Nanobody substitutions against a Parcubacteria toxin-antitoxin system protein

Target, a toxin-antitoxin system protein from the Parcubacteria group (possibly a single domain): MFNFFYNFMDDILKNILKTFVSWTKLKIKIHLSEREVYPKARGIWWVSLGQNIGVETNGKNDKFERPAVVIKVFNNLSILIAPISSNIKKGKYIVDFINNEGEKNTINMSQIRSISSKRFIRYVGELNTNDFKKVK

Starting nanobody, numbered sequentially along the chain: QVQLVESGGGLVQPGGSLRLSCAASGFTFRYYGMSWVRQAPGEGFEWVSSIYPNGDVFDGDSAKGRFTTSRDDAKNTLYLQMSNLQPEDTGVYYCATMRLWSPDPEFGSWGQGTQVTVSS

Predicted structure:
């Protein structure tokens, strides 16, 4: 009983460590890349969001990626984004919309983050102007 | 109704060139990512290249340095310019729409394909 519980907790910690190490390896590759992209406000991109802390939004899969909407371009290197989720939740800072493939998604405005343009992976589309007005 | 019609295939000698076209209709072409995918006889599908609505192009290993993918949104047409063709490039070439909201690239609608044959 006691030995089983200890081994279970050890396995959990090993998996957490693997995830953070994998993100660290990818983060170094992103940092060293010479990628050039030119996001625009209302643009939606898959971004490398990484493995983060607590309730902060994480990226998924081996690219640690998630769709995000561009809120503001400060310059070509620093861009304000909000993450997008297919997990439908209600909340004061949750904005829902229908994407161009007819699927319901949400924008989490409580997770607004300024990121490097180097984190931008691939373009998805554009948030229409009516939906973008809901994004503050 | 989504329709994708490939053309421009044919028989070419090694080292030769071909330009494939994919005429699209039944959807708003400029909103969609498009891909070229090929299939050699008796083989699985191989991703050749993709072009995104913003004009970004990503090439597969087989296309790098030899193939150029472009689109003309005014004509609803996807292009593949192939050069320095080799016998291993033989196969049926398909265009497909992309499902851009998936973590991995997924293809939506497909054309019927156009045959490219590179004979020595």
């Amino acid at each position: 009983m006691f030995n089983f519980f200890y081994n279970f907790m050890d396995d959990i910690l090993k998996n957490i460590l693997k995830t953070f190490v994998s993100w660290t390896k990818l983060k170094i590759k992103i940092h060293l890349s010479e990628r050039e992209v030119y996001p625009k406000a209302r643009g939606i991109w898959w971004v490398s969001l990484g493995q983060n802390i607590g309730v902060e939004t994480n990226g998924k899969n081996d690219k640690f990626e998630r769709p995000a909407v561009v809120i503001k371009v400060f310059n070509n290197l620093s861009i304000l984004i909000a993450p997008i989720s297919s997990n439908i939740k209600k909340g004061k800072y949750i904005v829902d919309f229908i994407n161009n493939e007819g699927e319901k998604n949400t924008i989490n405005m409580s997770q607004i983050r300024s990121i490097s343009s180097k984190r931008f992976i691939r373009y998805v589309g554009e948030l229409n102007t009516n939906d973008f007005k809901k994004v503050k | 109704q989504v329709q994708l019609v490939e053309s421009g295939g044919g028989l070419v000698q090694p080292g030769g060139s071909l330009r494939l076209s994919c005429a699209a209709s039944g959807f708003t072409f400029r909103y969609y990512g498009m891909s070229w995918v090929r299939q050699a006889p008796g083989e699985g599908f191989e991703w050749v290249s993709s072009i995104y609505p913003n004009g970004d192009v990503f090439d597969g290993d087989s296309a790098k340095g030899r193939f150029t993918t472009s689109r003309d949104d005014a004509k609803n047409t996807l292009y593949l310019q192939m050069s320095n063709l080799q016998p291993e490039d033989t196969g049926v070439y398909y265009c497909a729409t992309m499902r851009l909201w998936s973590p991995d690239p997924e293809f939506g609608s497909w054309g019927q394909g156009t045959q490219v044959t590179v004979s020595s």

All structures, and every gain, loss or lack of change described here, were computed rather than measured.

The first mutant combined L100I and W101M in CDR3. Binder Leu100 lay against target Val124 and made backbone hydrogen bonds to Trp46 and Glu101, while Trp101 nestled among target Ile44, Pro67, Ile84, Phe97, Asn99, Glu101 and Val124 and hydrogen-bonded to Asn100. The pair was predicted to be tolerated, and the starting design remained the incumbent. Ile100 kept leucine's contacts. Met101 lost Ile84, Phe97 and Asn100 but gained a backbone hydrogen bond to target Glu101, which may have compensated.

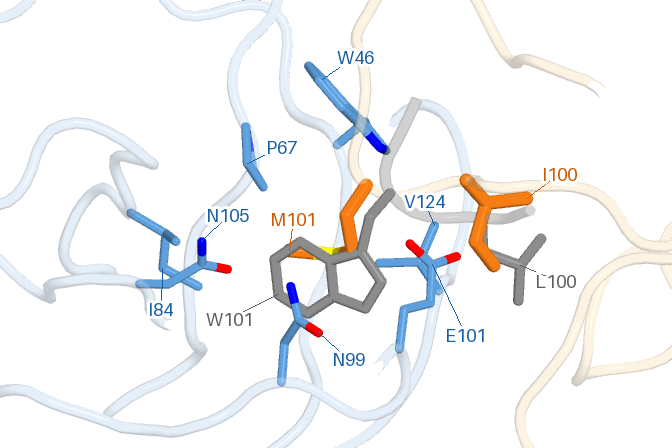
L100I and W101M near target Trp46, Pro67 and Val124, with old side chains gray, new ones orange and target residues blue. The close-ups each come from a single predicted structure, whose polar contacts are dashed; only those that persist from model to model count as bonds in the text.

Y52R and F58L in CDR2 were tried with P103L in CDR3. Tyr52 rested on target Arg122, Phe58 grazed Arg35 and Ile121, and Pro103 met Trp46 while hydrogen-bonding to Arg122 through its backbone. The modelled interface deteriorated sharply, leaving no reliable placement for the nanobody. An arginine facing target Arg122 could have been repelled, but the three effects could not be separated.

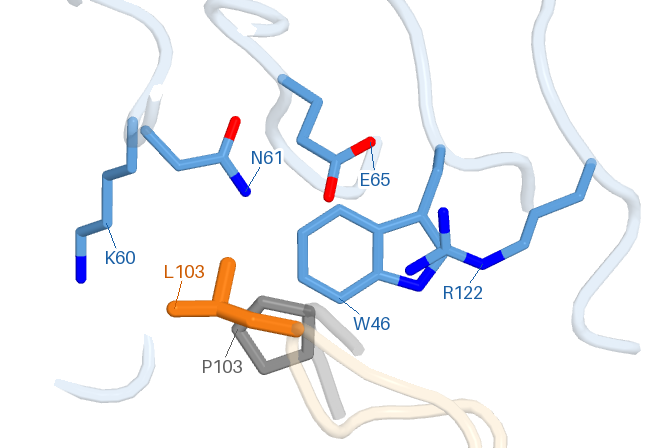
P103L with target Trp46, Glu65 and Arg122.

Y52N and L100W replaced the binder's contacts with target Arg122 and Val124, respectively. The calculation strongly disfavored this mutant and settled on no convincing complex. Asparagine offers less surface than tyrosine, and tryptophan may have crowded the backbone hydrogen bonds at position 100.

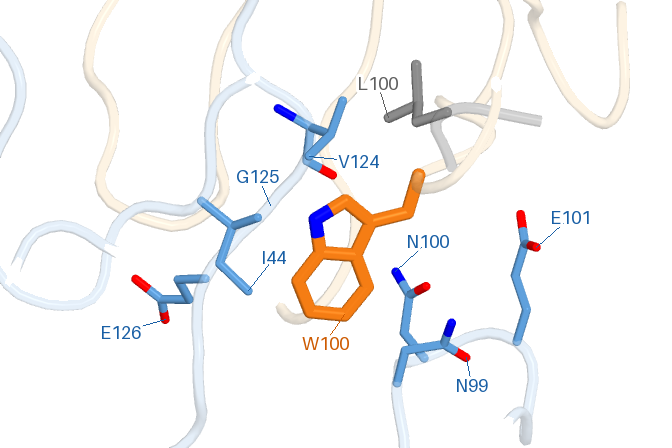
L100W with target Ile44, Glu101 and Val124.

Y52H alone put a smaller ring in place of the tyrosine against target Arg122. Predicted affinity was about the same, and the incumbent stayed. His52 preserved that contact and added a hydrogen bond to the backbone of target Tyr123, suggesting that either polar ring could serve.

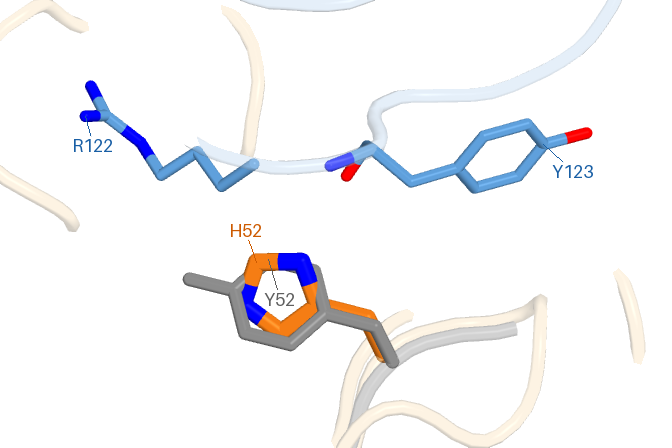
Y52H beside target Arg122 and Tyr123.

Y32I, P53K and L100Y spanned all three CDRs. Tyr32 had brushed target Asn100, Pro53 had leaned on Tyr123, and Leu100 had lain against Val124. The combination was predicted to be severely damaging, and the binder's position became uncertain. Extra bulk at 100 or loss of the rigid proline might have been responsible.

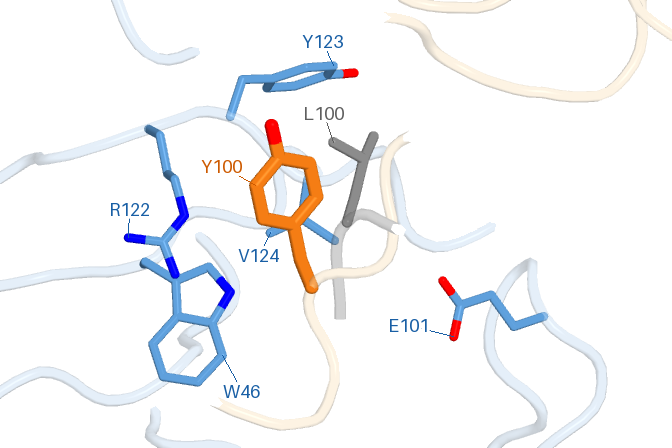
L100Y with target Trp46, Glu101 and Val124.

P53V, N54S and D56E all fell in CDR2, where Pro53 and Asn54 both contacted target Tyr123 and Asp56 just reached Trp45. The modelled interaction got much weaker, with no trustworthy structure to inspect. Changing both partners of Tyr123 at once was a plausible cause.

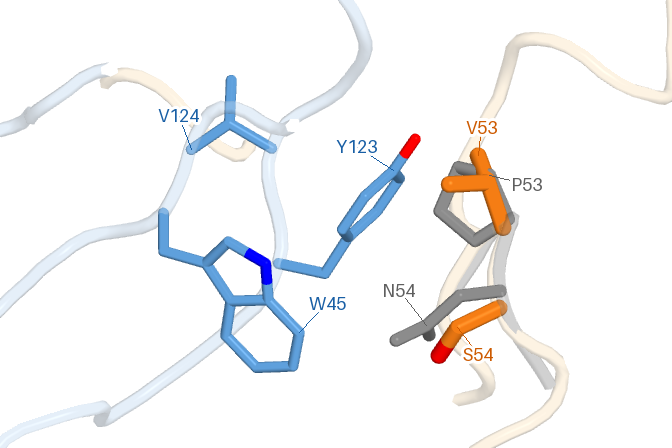
P53V and N54S, laid onto the incumbent's pose, near target Trp45 and Tyr123.

R99D and P103A altered CDR3, where Arg99 formed a salt bridge with target Glu103 and Pro103 contacted Trp46 and Arg122. Predicted affinity was far lower, and no dependable binding mode emerged. Aspartate would bring a negative charge toward target Glu101 and Glu103, and alanine might loosen the loop.

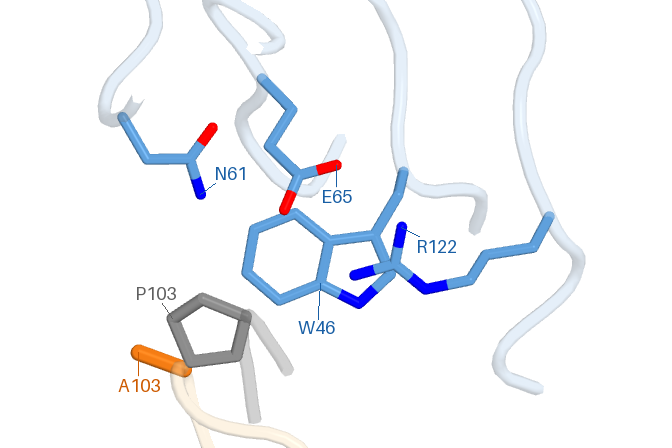
P103A, laid onto the incumbent's pose, near target Trp46 and Arg122.

R99H on its own exchanged the arginine paired with target Glu103 for a shorter, mostly neutral side chain. The calculation favored it, and it became the incumbent. His99 gave up the salt bridge and only skimmed target Glu101. The contacts did not explain the gain, but the bridge was evidently dispensable.

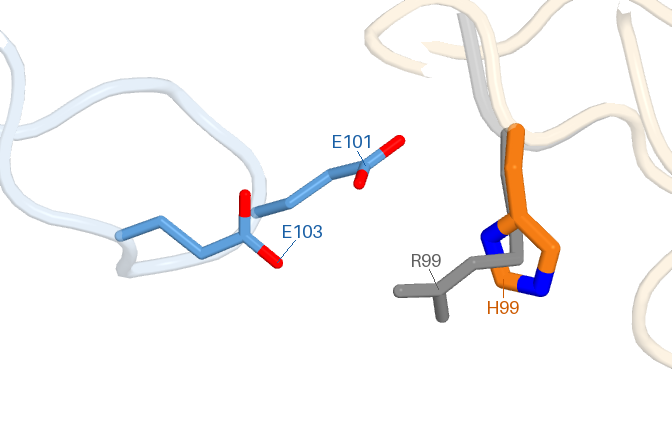
R99H near target Glu101 and Glu103.

P53M put a long, flexible side chain where the binder's proline met target Tyr123. The modelled interface deteriorated drastically, and the nanobody could not be placed with confidence. Valine and lysine here had also appeared in poor mutants, so proline probably supplied a compact shape or a CDR2 turn that the others could not.

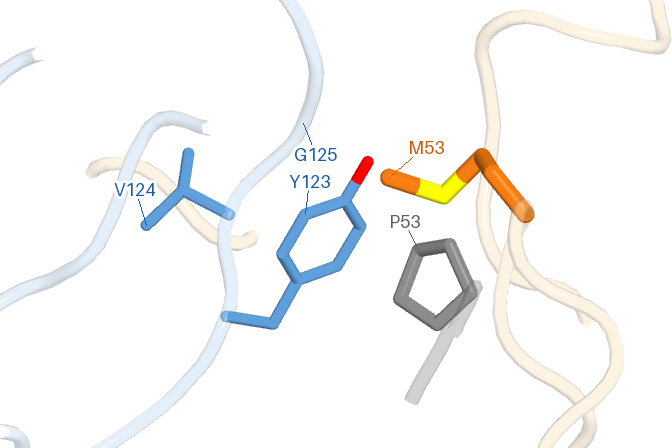
P53M beside target Tyr123 and Val124.

Y31T in CDR1 was paired with D56E in CDR2. Tyr31 touched target Asn100 and made a backbone hydrogen bond to it, while Asp56 lay at the edge of Trp45. The modelled interaction got stronger, and both substitutions were carried forward. Thr31 kept only marginal contact with Asn100, whereas Glu56 formed a salt bridge with target Arg35. Glutamate's extra reach may have helped, although neither substitution was tested alone.

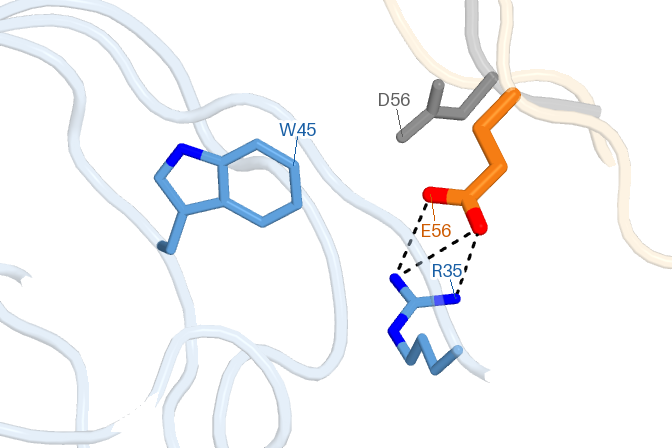
D56E with target Arg35 and Trp45.

Y52W and W101L enlarged the binder's ring against target Arg122 and shrank the residue in the pocket around Ile44, Pro67 and Phe97. This was predicted to be highly damaging and yielded no credible arrangement of the chains. An underfilled pocket, crowding at Arg122, or both could account for it.

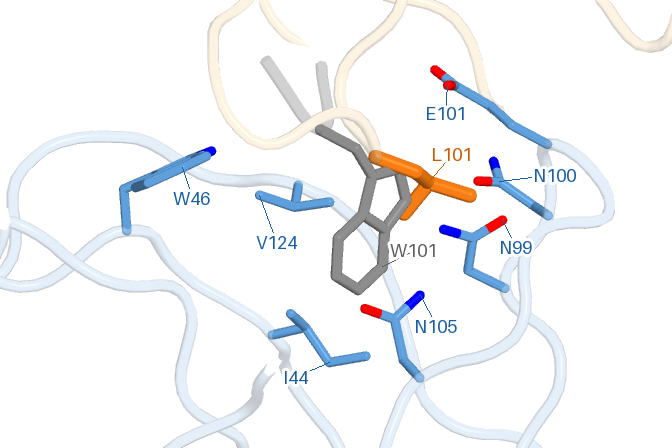
W101L, laid onto the incumbent's pose, near target Ile44, Asn99 and Val124.

Y52F, N54F and S102W introduced large hydrophobic rings. Tyr52 had contacted target Arg122, Asn54 had contacted Tyr123, and Ser102 in CDR3 had made a backbone hydrogen bond to Arg122. The mutant was heavily disfavored by the calculation, and its docking was unresolved. The added bulk at 54 and 102 may not have fitted so near the target strand.

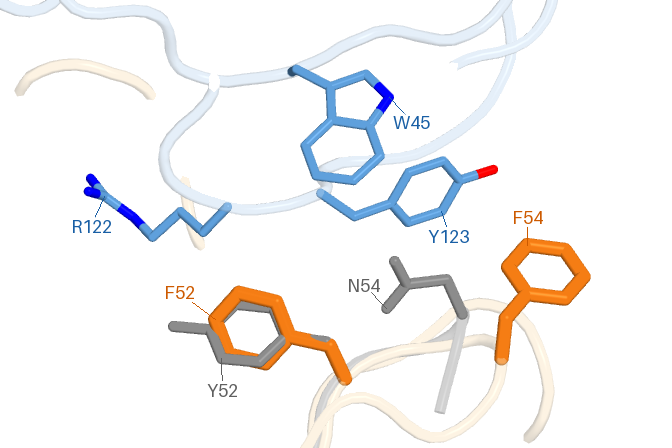
Y52F and N54F, laid onto the incumbent's pose, near target Arg122 and Tyr123.

M98I and H99K changed neighbors in CDR3. Met98 had no persistent target contact, and His99 lightly touched target Glu101. The modelled interface was about as good as before, so the incumbent was kept. Both new residues only grazed Glu101. Binder Asp104 gained a salt bridge with target Lys63 while Pro103 lost its backbone hydrogen bond to Arg122, changes that may have cancelled out.

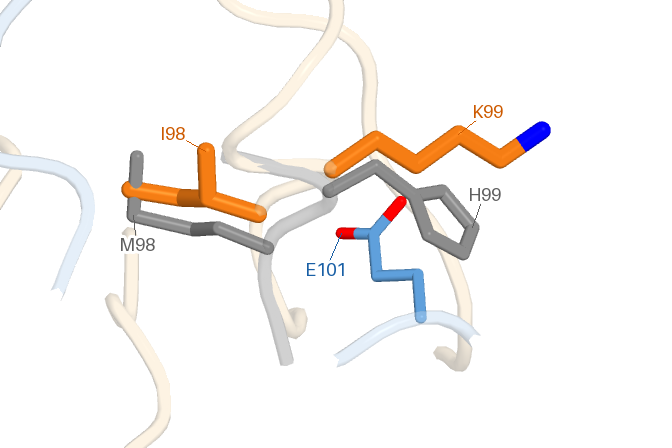
M98I and H99K near target Glu101.

N54S alone shortened a CDR2 residue that rested against target Tyr123. Predicted affinity was much lower, with no well-defined complex. Serine may have been too small to maintain the contact, or the turn may have depended on asparagine. This substitution could have sufficed to undermine the earlier mutant that combined it with P53V and D56E.

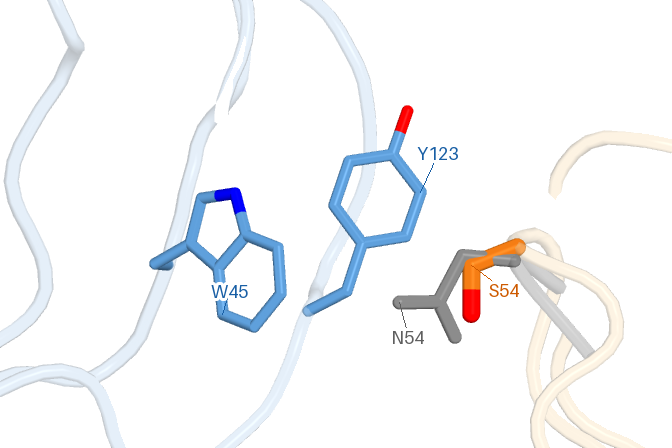
N54S near target Trp45 and Tyr123.

R30S removed a CDR1 charge that had no lasting contact with the target. It was predicted to be tolerated without benefit and was not retained. Ser30 also stayed clear of the target, consistent with a position outside the interface.

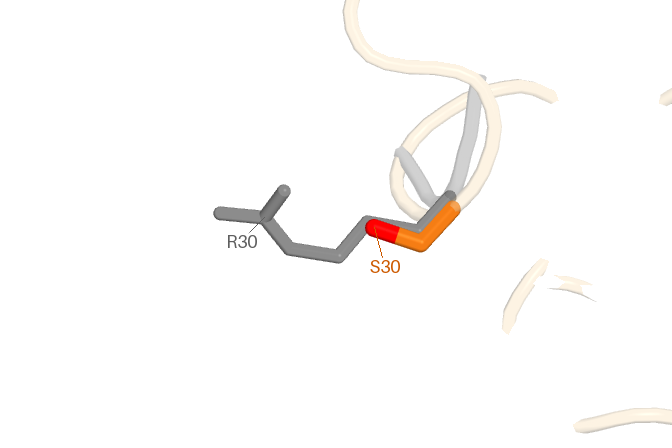
R30S, with no target residue close enough to be drawn.

M98I and H99K were then tried together with G108V, also in CDR3. Neither Met98 nor Gly108 steadily contacted the target, and His99 just reached target Glu101. The trio was predicted to be advantageous and became the incumbent. Lys99 now formed salt bridges with target Glu101 and Glu103, Ile98 brushed Glu101, and Val108 made no stable contact. Since the pair alone had been neutral, G108V appeared to make the difference in this background, perhaps by stiffening the loop's base and orienting the lysine.

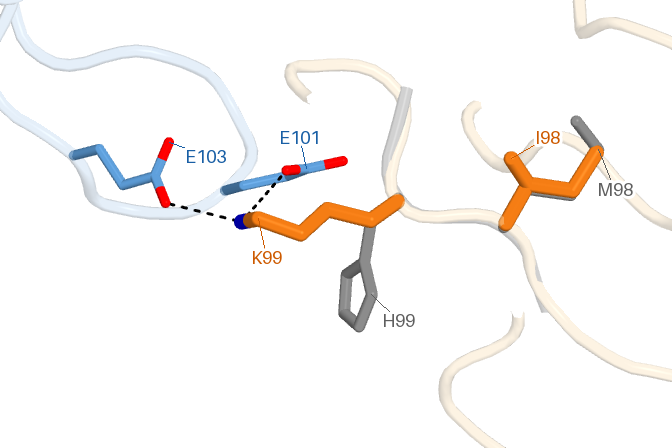
M98I and H99K with target Glu101 and Glu103.

W101L was tested by itself. Binder Trp101 filled the target pocket of Ile44, Pro67, Ile84, Phe97, Asn99, Glu101, Asn105 and Val124 and hydrogen-bonded to Asn100. The modelled interaction got weaker, and tryptophan was kept. Leu101 contacted only Pro67, Asn99 and Val124. It probably lacked the reach of tryptophan or of the flexible methionine tolerated earlier alongside L100I.

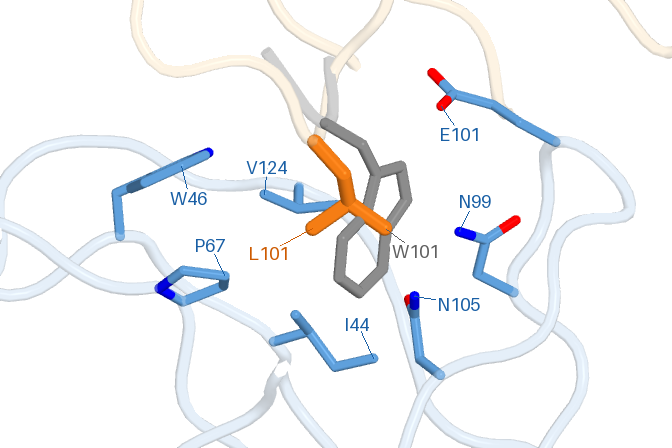
W101L with target Ile44, Pro67, Asn99 and Val124.

The best design overall carried Y31T, D56E, M98I, R99K and G108V. The calculation favored it over the start by a wide margin, though its interface was predicted with only moderate confidence.

Final sequence: QVQLVESGGGLVQPGGSLRLSCAASGFTFRTYGMSWVRQAPGEGFEWVSSIYPNGEVFDGDSAKGRFTTSRDDAKNTLYLQMSNLQPEDTGVYYCATIKLWSPDPEFVSWGQGTQVTVSS

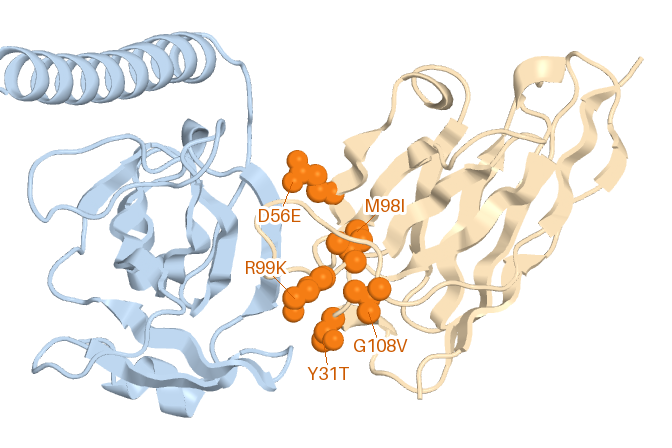
The final complex, with the target pale blue, the binder pale orange and side chains that differ from the start as orange spheres.

For this target, the predictions favored a large hydrophobic side chain at binder position 101, with tryptophan making the widest contact in the pocket around target Ile44, Pro67, Ile84 and Phe97. Beside it they favored leucine or isoleucine at 100 against Val124, and retained Ser102 and Pro103 with their backbone hydrogen bonds to Arg122. In CDR2 they favored tyrosine or histidine at 52 against target Arg122, and Pro53 and Asn54 against Tyr123. Complementary charges, Glu56 toward target Arg35 and Lys99 toward Glu101 and Glu103, accompanied predicted gains, but only in combination with other substitutions, and the lysine only with Val108 present.

The clearest things to avoid were replacing Pro53, shortening Asn54 to serine and putting leucine at 101. Aromatic residues at 100 or 102, aspartate at 99 and replacements of Pro103 appeared only in strongly disfavored combinations, so the case against each was less certain.